# Reading a binder interface on a TIGR02646 family protein

The target is a TIGR02646 family protein from Flavobacteriaceae, and the sequence shown may be only one of its domains. The site combines two chemical problems. Much of it is greasy, with leucine, isoleucine, valine and phenylalanine side chains on helices and loops, and that surface rewards nonpolar cover. Threaded through it are charged side chains, amides and exposed backbone groups, which lose their water on binding and need polar partners in return. A binder has to satisfy both without placing a charge where nothing answers it.

Structures and outcomes alike are computed: binding is judged from modelled complexes and how favorable their interfaces look, not measured.

Target: MRFIRKNQIEPQLLTNLKQRLIAEGKKFSFKELINPDKNDFREILISEQKYLCCYCEQEIENHSLRVVLEHFLPQSKFKVQELDYFNLHLSCTHSNKHCDTVKSDELIVNLLLHPDCASFFKYMPTGEILPNTHEYRSFSDFKANIASLQIRFQAVVHLITVLDLNNLQLVSERKKTFDDLIRVKDTQFDTLDKIEDYLEKENAKANSSRFPSLVEYLLNKQKTKV

Starting binder, 81 residues: MKTPQQSYRHQGLPLDEQVVQMLVLMFAGEEITPEEYKKLFERALKIVEKNDKVNFSIPKNLEEFEDFLEKIEKKIKKKEK

The predicted pose of the binder on its target:
Amino acid sequence: MRFIRKNQIEPQLLTNLKQRLIAEGKKFSFKELINPDKNDFREILISEQKYLCCYCEQEIENHSLRVVLEHFLPQSKFKVQELDYFNLHLSCTHSNKHCDTVKSDELIVNLLLHPDCASFFKYMPTGEILPNTHEYRSFSDFKANIASLQIRFQAVVHLITVLDLNNLQLVSERKKTFDDLIRVKDTQFDTLDKIEDYLEKENAKANSSRFPSLVEYLLNKQKTKV
Amino acid sequence: MKTPQQSYRHQGLPLDEQVVQMLVLMFAGEEITPEEYKKLFERALKIVEKNDKVNFSIPKNLEEFEDFLEKIEKKIKKKEK
Repeated sequence: MRFIRKNQIEPQLLTNLKQRLIAEGKKFSFKELINPDKNDFREILISEQKYLCCYCEQEIENHSLRVVLEHFLPQSKFKVQELDYFNLHLSCTHSNKHCDTVKSDELIVNLLLHPDCASFFKYMPTGEILPNTHEYRSFSDFKANIASLQIRFQAVVHLITVLDLNNLQLVSERKKTFDDLIRVKDTQFDTLDKIEDYLEKENAKANSSRFPSLVEYLLNKQKTKV
Repeated sequence: MKTPQQSYRHQGLPLDEQVVQMLVLMFAGEEITPEEYKKLFERALKIVEKNDKVNFSIPKNLEEFEDFLEKIEKKIKKKEK
């Protein structure tokens, strides 16, 4: 999971919608955004996320049945933020077993807009995502000992739990990416220059390969070994 | 005075302050006034700024959250003596 860089100024189509709703005396509602503007807004969001889910970083596409508009502060409790550009992302709809589909009305810490977001996570050879602290090596141990953690990492454990980011399917898919990198680490990533070139090329892509935070975590650790 | 929802900041907070904001917002729908929210937020922030380890689970309701804050404040006062 990593920082999502949003524009400092909201998209004009969202400003235009809000101005129209005010002029018509209507409440702010995302349902009032209709095509083609709705599709254009999803394209803005998906592009800033490099075609990845904002939470799990699986690949997504701009299709009404394949993504859900994520209200970070849930609509049911936070009407003021319903058309707030900084509250809006795209999440996957795959399996209905993790990310937005299981978050419901739960609150989590807003790491998506925190510049250091990626630094709070580590990735294990098992495919698990954990709080980036040395105290434990499995998510079950982090949960069992949550009261011993600094409050910031208690919030990270809570975030991972609410989004079910250690769902067995996600763990399996991250493990595949982990194993692929380990398989080539001594041939493709045996020098600092090769690692930095690879990361630069991946970061320049408009459509990212899945799990870039896992890839970056592992390659940054490989840098300390080469 | 703004409601808790109107005062929420998506960005520009240290992580521990962002956590405090989340914790206080969990109870914003439980008939808390903007003034009560501000006092609760400031109280919780002082605790988090002074303590790297806060021994609690995520509280289920406002009463548990206030009891938690009170227990920690008592521990802080004992250490300062």

In the starting model, the binder's N-terminal loop lies along the target's loops: binder Tyr8 packs on target Leu73, and binder His10 reaches target Asp84 and Asn110. Helix 1 of the binder supplies Leu15, Val19 and Met22 to the greasy surface, and its Asp16 forms a salt bridge with target Arg152. A later loop, around binder Val54, runs beside target Ile151 and Gln154.

Each mutant is compared with the template, meaning the best design so far. A mutant predicted to bind better becomes the new template.

## 1. Y8Q

Y8Q and predicted binding to the target: sharply downward. The template stays as it was.

Tyr8 sits in the binder's N-terminal loop, with its ring against target Leu73. The mutant complex cannot be modelled with confidence, so there are no reliable contacts to read for Gln8. A likely reason is that glutamine is polar and has no aromatic ring, making it a poorer partner for a leucine.

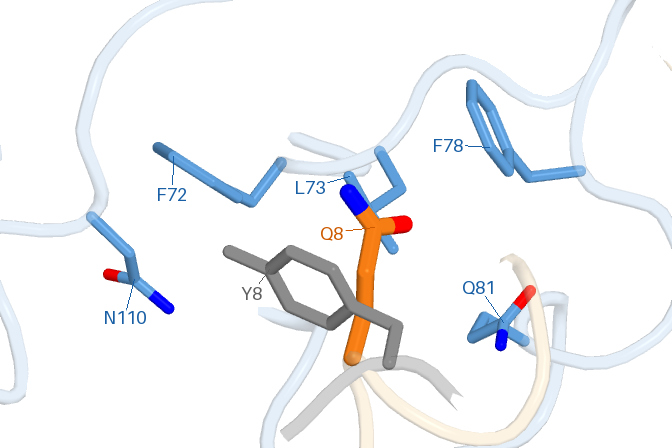
Close-up of Y8Q laid onto the earlier design's pose, with the old side chain gray, the new one orange, and target residues including Leu73, Phe78 and Asn110 blue. Each close-up shows one of several predicted models, with close polar atoms joined by dashes; the text counts only contacts that most of the models share.

## 2. M26K + D52P

Introduced into the template, M26K + D52P produces a predicted gain in binding to the target. Both mutations are carried forward.

Met26, on helix 1, packs on target Leu107; Lys26 only grazes it. Asp52, in the loop after helix 2, lightly touches target Gln150 and Ile151, whereas Pro52 forms a backbone-to-backbone hydrogen bond with Ile151. Elsewhere, the Tyr8 side chain gains hydrogen bonds to the backbone of target Ile108 and Asn110, while binder His10 loses its bond to target Asp84. The new hydrogen bonds probably outweigh the lost packing, but the two mutations arrive together and neither can claim the gain.

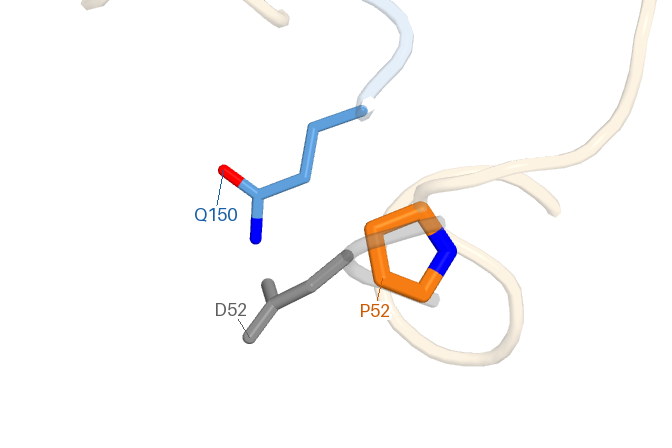
Close-up of D52P, with target residue Gln150 drawn.

## 3. R9A + V54A

R9A + V54A on the target: a probable impairment, and a large one. The template is kept.

Arg9, in the N-terminal loop, forms a salt bridge with target Asp84 and packs on target Phe86. Ala9 gives up both, settling against target Leu73 and Asn87 with a backbone hydrogen bond to Asn110. Val54 lightly touches target Ile151 and Gln154; Ala54 shifts to a faint contact with Leu149. Both replacements are smaller, which may leave the surface less well covered. The lost salt bridge is an obvious suspect, but this pair cannot convict it.

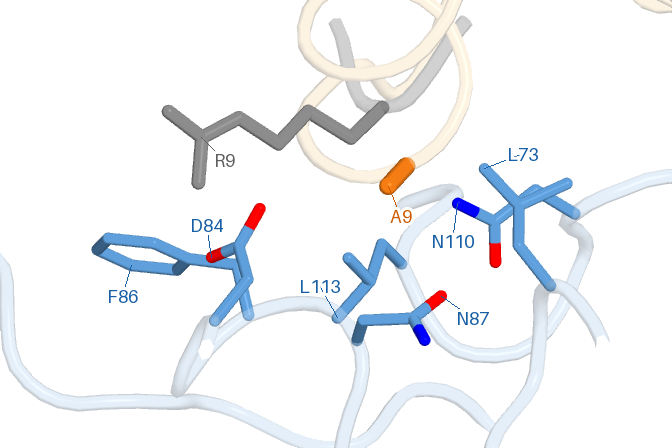
Close-up of R9A, with target residues including Asp84, Phe86 and Asn87 drawn.

## 4. G12D + A28G

For G12D + A28G, predicted binding to the target goes downward. The template is unchanged.

Gly12, in the loop leading into helix 1, brushes target Pro115, and Asp12 has no steady contact at all. Residue 28, on helix 1, touches nothing on the target as either alanine or glycine. Binder Asp16 also loses its packing on target Arg152. One plausible cost is the negative charge that Asp12 brings to a place where no target residue answers it, though the pair leaves the share of each mutation open.

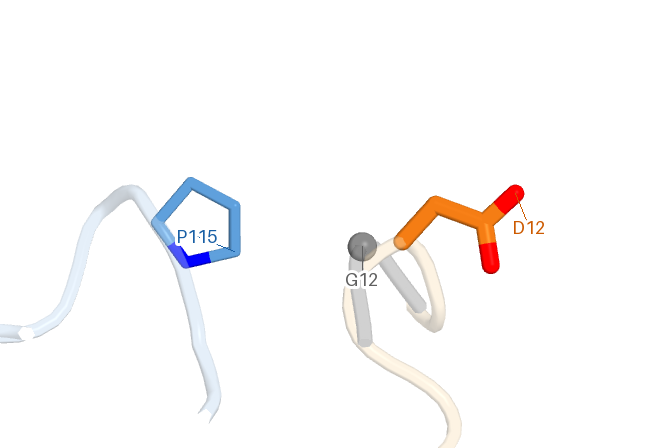
Close-up of G12D from the double mutant, with target residue Pro115 drawn.

## 5. G12D

Introduced alone into the template, G12D produces a large predicted loss in binding to the target. The template stands.

This separates the previous pair: G12D is enough to do harm without A28G. Asp12 now lightly touches target His114 and Pro115, but contacts elsewhere fall away. The Tyr8 side chain loses its hydrogen bond to the backbone of target Asn110, Pro52 its backbone bond with Ile151, and the Lys53 side chain its bond to the backbone of Ser148. The inference is the same as before: a charge replaces a small, neutral residue and finds no good partner.

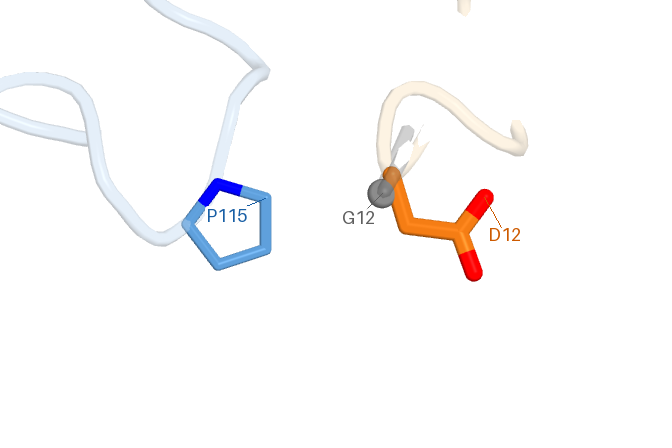
Close-up of the single mutation G12D, with target residue Pro115 drawn.

## 6. D16M + N55D

D16M + N55D on the target: a probable impairment, again large. The template does not change.

Asp16, on helix 1, packs on target Ile151 and Arg152 and forms a salt bridge with Arg152. Asn55, in the later loop, only skims target Ala147 and Gln154. The model of this mutant is too uncertain to show what replaces those contacts. Methionine carries no charge, so it cannot pair with Arg152, and that is a reasonable explanation for much of the loss. The part played by N55D remains unknown.

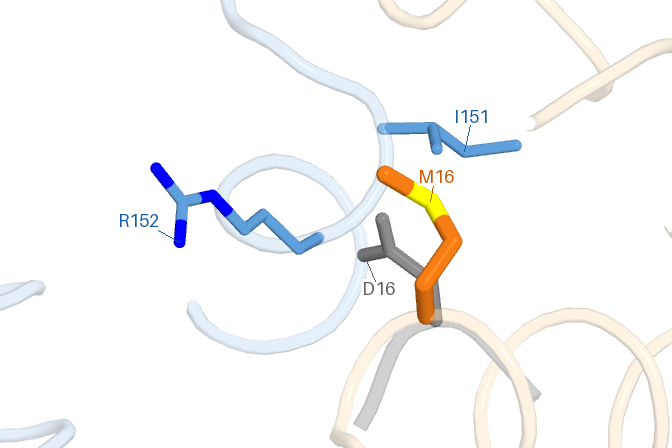
Close-up of D16M, with target residues Ile151 and Arg152 drawn.

## 7. G12E + V54L

G12E + V54L and predicted binding to the target: far downward. The template is retained.

Glu12 touches target Pro115 as lightly as Gly12 does. Leu54 does more than Val54, packing on target Ile151 and adding a backbone hydrogen bond to Gln154. Against that, Lys53 loses both its packing on target Ser148 and its side-chain bond to that residue's backbone, and Asp16 no longer packs on Ile151. The charge at position 12 is again a likely burden, but the contribution of V54L cannot be separated here.

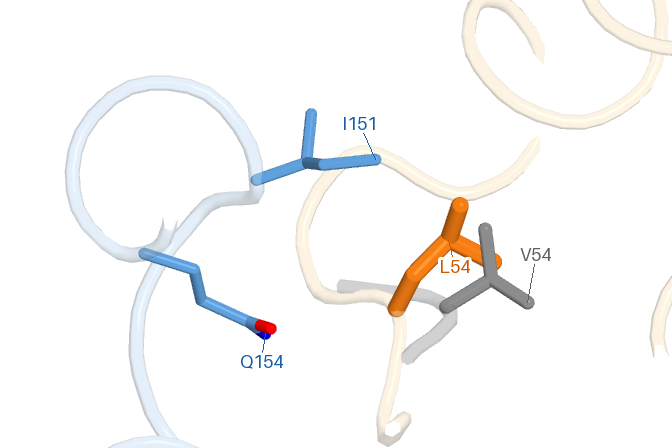
Close-up of V54L from the double mutant, with target residues Ile151 and Gln154 drawn.

## 8. P52K + V54R

Introduced into the template, P52K + V54R produces a large predicted loss in binding to the target. The template remains.

Pro52 holds a backbone-to-backbone hydrogen bond with target Ile151, and Val54 lies lightly against Ile151 and Gln154. With both replaced, no trustworthy arrangement of the complex emerges. The mutant puts two long, positively charged side chains in place of nonpolar ones near an isoleucine, probably a poor match in polarity. Which of them matters more is unresolved.

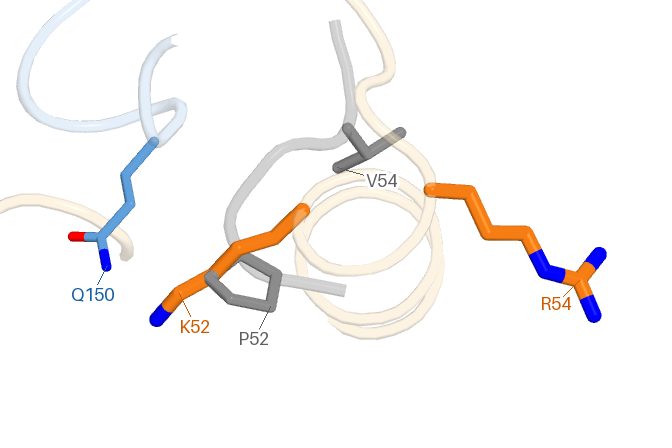
Close-up of P52K and V54R, with target residue Gln150 drawn.

## 9. L23M + K26E

L23M + K26E on the target: a probable impairment. The template is not replaced.

Residue 23, on helix 1, merely grazes target Ile151 as leucine or as methionine. Position 26 changes more: Lys26 barely reaches target Leu107, while Glu26 packs on Leu107 and Lys77 and forms a salt bridge with Lys77. Two contacts disappear elsewhere, the Tyr8 side-chain bond to the backbone of target Asn110 and the packing of Asp16 on Ile151. The contacts do not clearly explain the result; a new salt bridge is evidently no guarantee of better predicted binding.

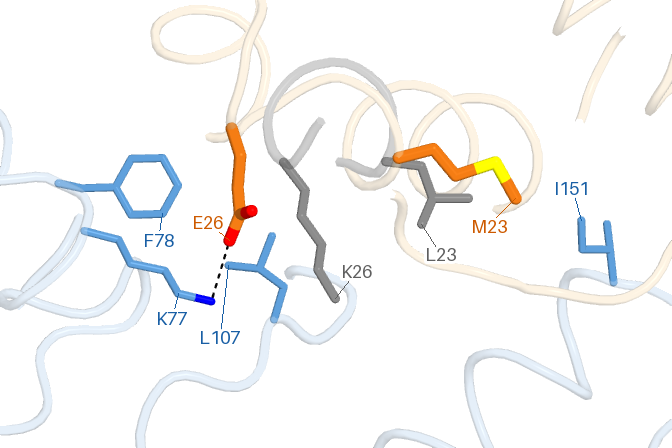
Close-up of K26E and L23M, with the old binder laid onto the new pose and target residues including Lys77, Leu107 and Ile151 drawn.

## 10. L23Y

L23Y and predicted binding to the target: upward. This mutant becomes the template.

Leu23 has only a faint contact with target Ile151, and Tyr23 has no steady contact with the target. The benefit therefore does not seem to come from anything the new ring touches there. One helix turn earlier, binder Val19 gains packing on target Val109, while Asp16 loses its packing on Ile151. The better nonpolar cover from Val19 may contribute, but the contacts explain the gain only in part.

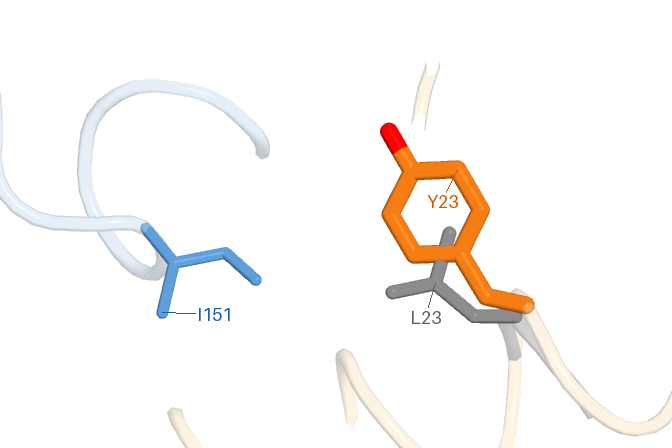
Close-up of L23Y, with target residue Ile151 drawn.

## 11. Q21N + P52D

Introduced into the template, Q21N + P52D produces no net predicted change in binding to the target. Neither mutation is adopted.

Residue 21, on helix 1, has no steady target contact before or after. At position 52 the mutation restores the starting aspartate. Asp52 hydrogen-bonds to target Gln150 and keeps the backbone-to-backbone bond with Ile151 that Pro52 makes. Aspartate is polar enough to use the neighboring amide, which may be why this loop tolerates it. In this template, at least, proline shows no clear advantage.

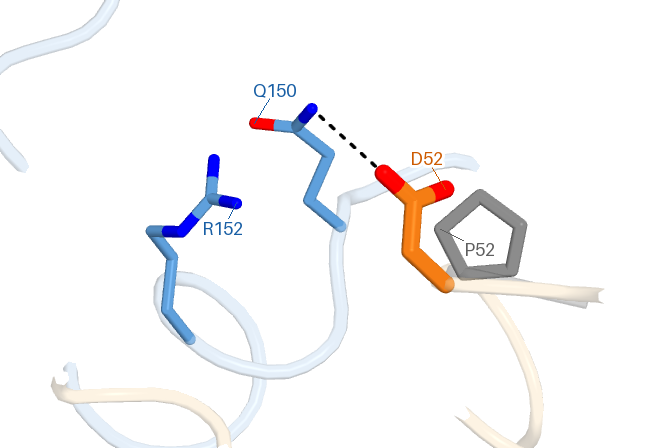
Close-up of P52D, with target residues Gln150 and Arg152 drawn.

## 12. Q18H

Q18H on the target: a probable impairment. The template stays in place.

Gln18, on helix 1, packs on target His114. His18 spreads itself thinly instead, with faint contacts to Val109, Asn110 and His114. Both side chains are polar, so polarity alone is unlikely to be the problem. The more probable cause is shape: the histidine ring does not reproduce glutamine's cover over His114.

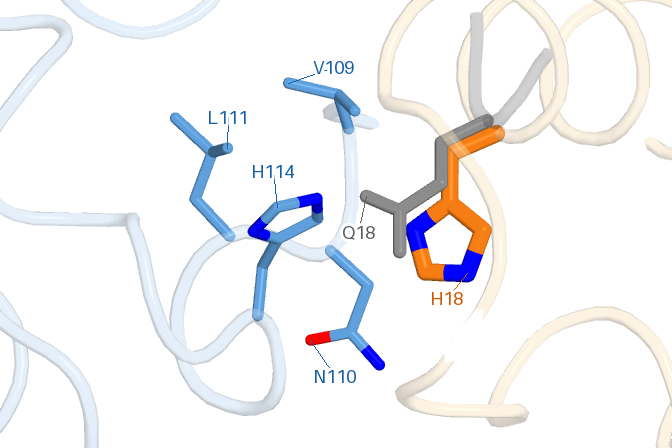
Close-up of Q18H, with target residues Val109, Asn110, Leu111 and His114 drawn.

## 13. R9K

R9K and predicted binding to the target: upward. The mutation is carried forward in a new template.

Arg9 packs on target Asp84 and Phe86 and forms a salt bridge with Asp84. Lys9 keeps the positive charge but has no steady contact with the target. Its neighbors improve instead: the Gln5 side chain hydrogen-bonds to the backbone of target Lys77, the Gln5 backbone bonds to Gln81, and His10 packs on Leu73. The gain probably comes through these residues. It also suggests that the Arg9 salt bridge is dispensable, so its loss alone is a weak explanation for the failure of R9A + V54A.

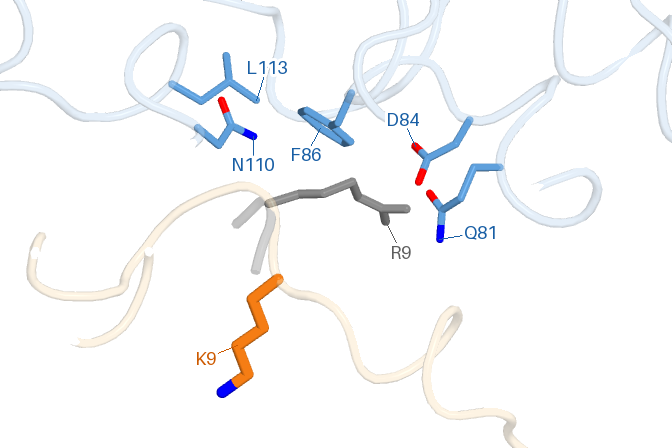
Close-up of R9K, with target residues including Gln81, Asp84 and Phe86 drawn.

## 14. N55T

Introduced into the template, N55T produces no net predicted change in binding to the target. The template is kept.

Asn55 only skims target Gln154, whereas Thr55 packs on it and forms a hydrogen bond. At the other end of the interface, the Gln5 side chain loses its bond to the backbone of target Lys77, Leu25 loses its packing on Leu73, and His10 exchanges a bond to Gln81 for one to Asp84. The local gain and the distant losses probably offset each other.

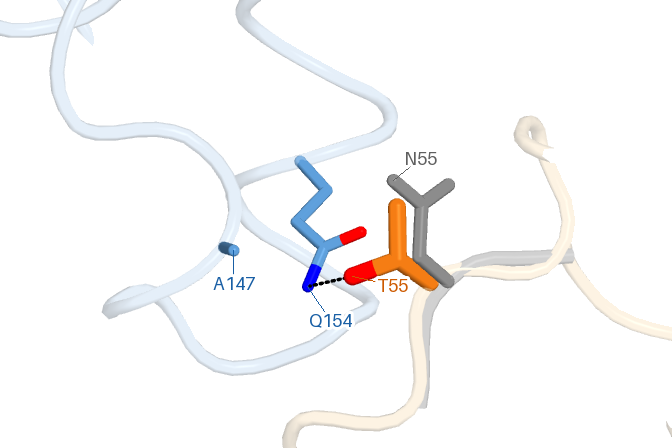
Close-up of N55T, with target residues Ala147 and Gln154 drawn.

## 15. V54L

V54L on the target: a probable impairment, and a large one. The template holds.

Tested alone, leucine at position 54 is clearly unfavorable in the predictions. Val54 makes a backbone hydrogen bond to target Gln154; Leu54 makes a backbone-to-backbone bond with Ile151 instead. The changes around Gln5, His10 and Leu25 match those seen with N55T, which costs nothing, so they are unlikely to be the cause. Leucine is larger than valine, and the extra bulk probably fits this loop poorly.

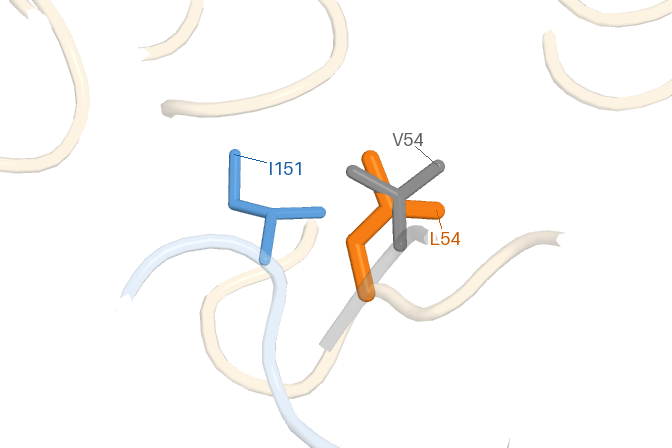
Close-up of the single mutation V54L, with the old binder laid onto the new pose and target residue Ile151 drawn.

## 16. V48A

V48A and predicted binding to the target: no net movement. The template is unchanged.

Val48, on helix 2, packs on target Ile151, and the smaller Ala48 barely reaches it. Some nonpolar contact is lost without a visible penalty. Probably other binder residues, such as Val19 and Phe56, cover Ile151 well enough to make this contact expendable.

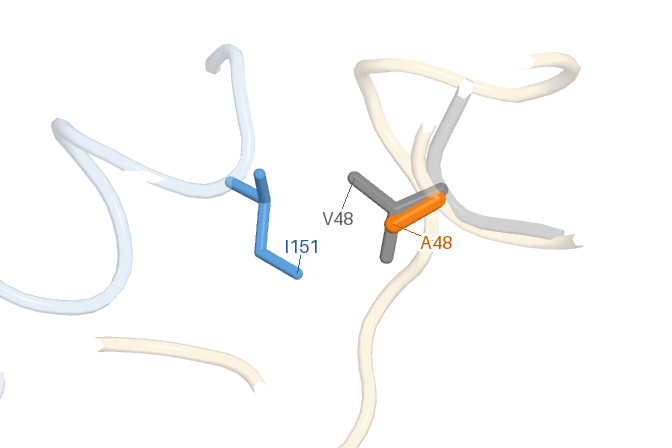
Close-up of V48A, with target residue Ile151 drawn.

## 17. E30N

Introduced into the template, E30N produces no net predicted change in binding to the target. The template stays.

Glu30, in the loop after helix 1, lightly touches target Lys77, and Asn30 does not touch the target steadily. Opposite charges could attract here, but the contact is so slight that removing it probably costs little. His10 again trades target Gln81 for Asp84, and Leu25 loses its packing on Leu73.

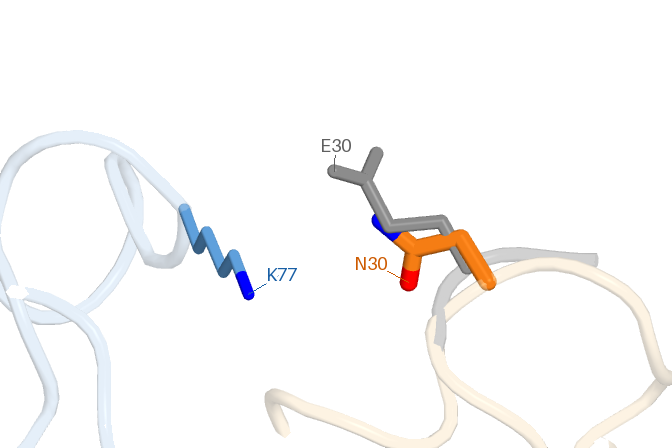
Close-up of E30N, with target residue Lys77 drawn.

## The best design and what this target wants

The overall best is the R9K mutant, which carries M26K, D52P, L23Y and R9K together. Its predicted binding is far better than that of the starting design.

Final binder: MKTPQQSYKHQGLPLDEQVVQMYVLKFAGEEITPEEYKKLFERALKIVEKNPKVNFSIPKNLEEFEDFLEKIEKKIKKKEK

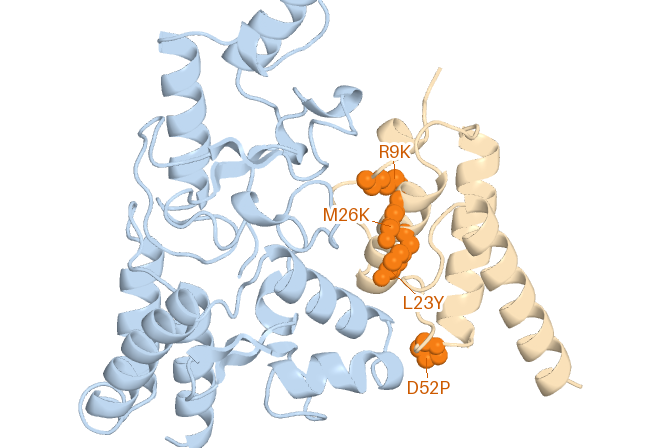
The whole final complex, with the target pale blue, the binder pale orange, and the side chains that differ from the start shown as orange spheres.

The predictions favor a tyrosine at position 8, where target Leu73 meets an aromatic ring and glutamine fails. Next to it, His10 links target Leu73, Phe86 and Leu113 with polar partners at Gln81 and Asn110; it was never varied, so its importance is inferred from contacts alone. Position 9 favors lysine over arginine, even without a direct contact.

On helix 1, Leu15, Val19, Met22 and Leu25 supply the nonpolar side chains that the greasy surface calls for, though none was tested by mutation. Between them, an acid at position 16 suits target Arg152; its replacement by methionine coincides with a large loss, but N55D came with it. Glutamine is favored over histidine at 18, and tyrosine over leucine at 23. Lysine at 26 belongs to a successful pair, and glutamate there to an unsuccessful one, so neither is settled.

In the later loop, keep valine at 54. Leucine is clearly disfavored, while alanine and arginine appear only in failing pairs. Position 52 accepts proline or aspartate, both of which allow the backbone bond to target Ile151. Positions 30, 48 and 55 tolerate the single changes tried.

Above all, avoid an acidic side chain at position 12: aspartate alone is strongly disfavored, and glutamate appears in another failing pair. More broadly, a new contact is not a gain in itself. The predictions favor changes that leave the whole interface better satisfied, even when the mutated residue touches nothing.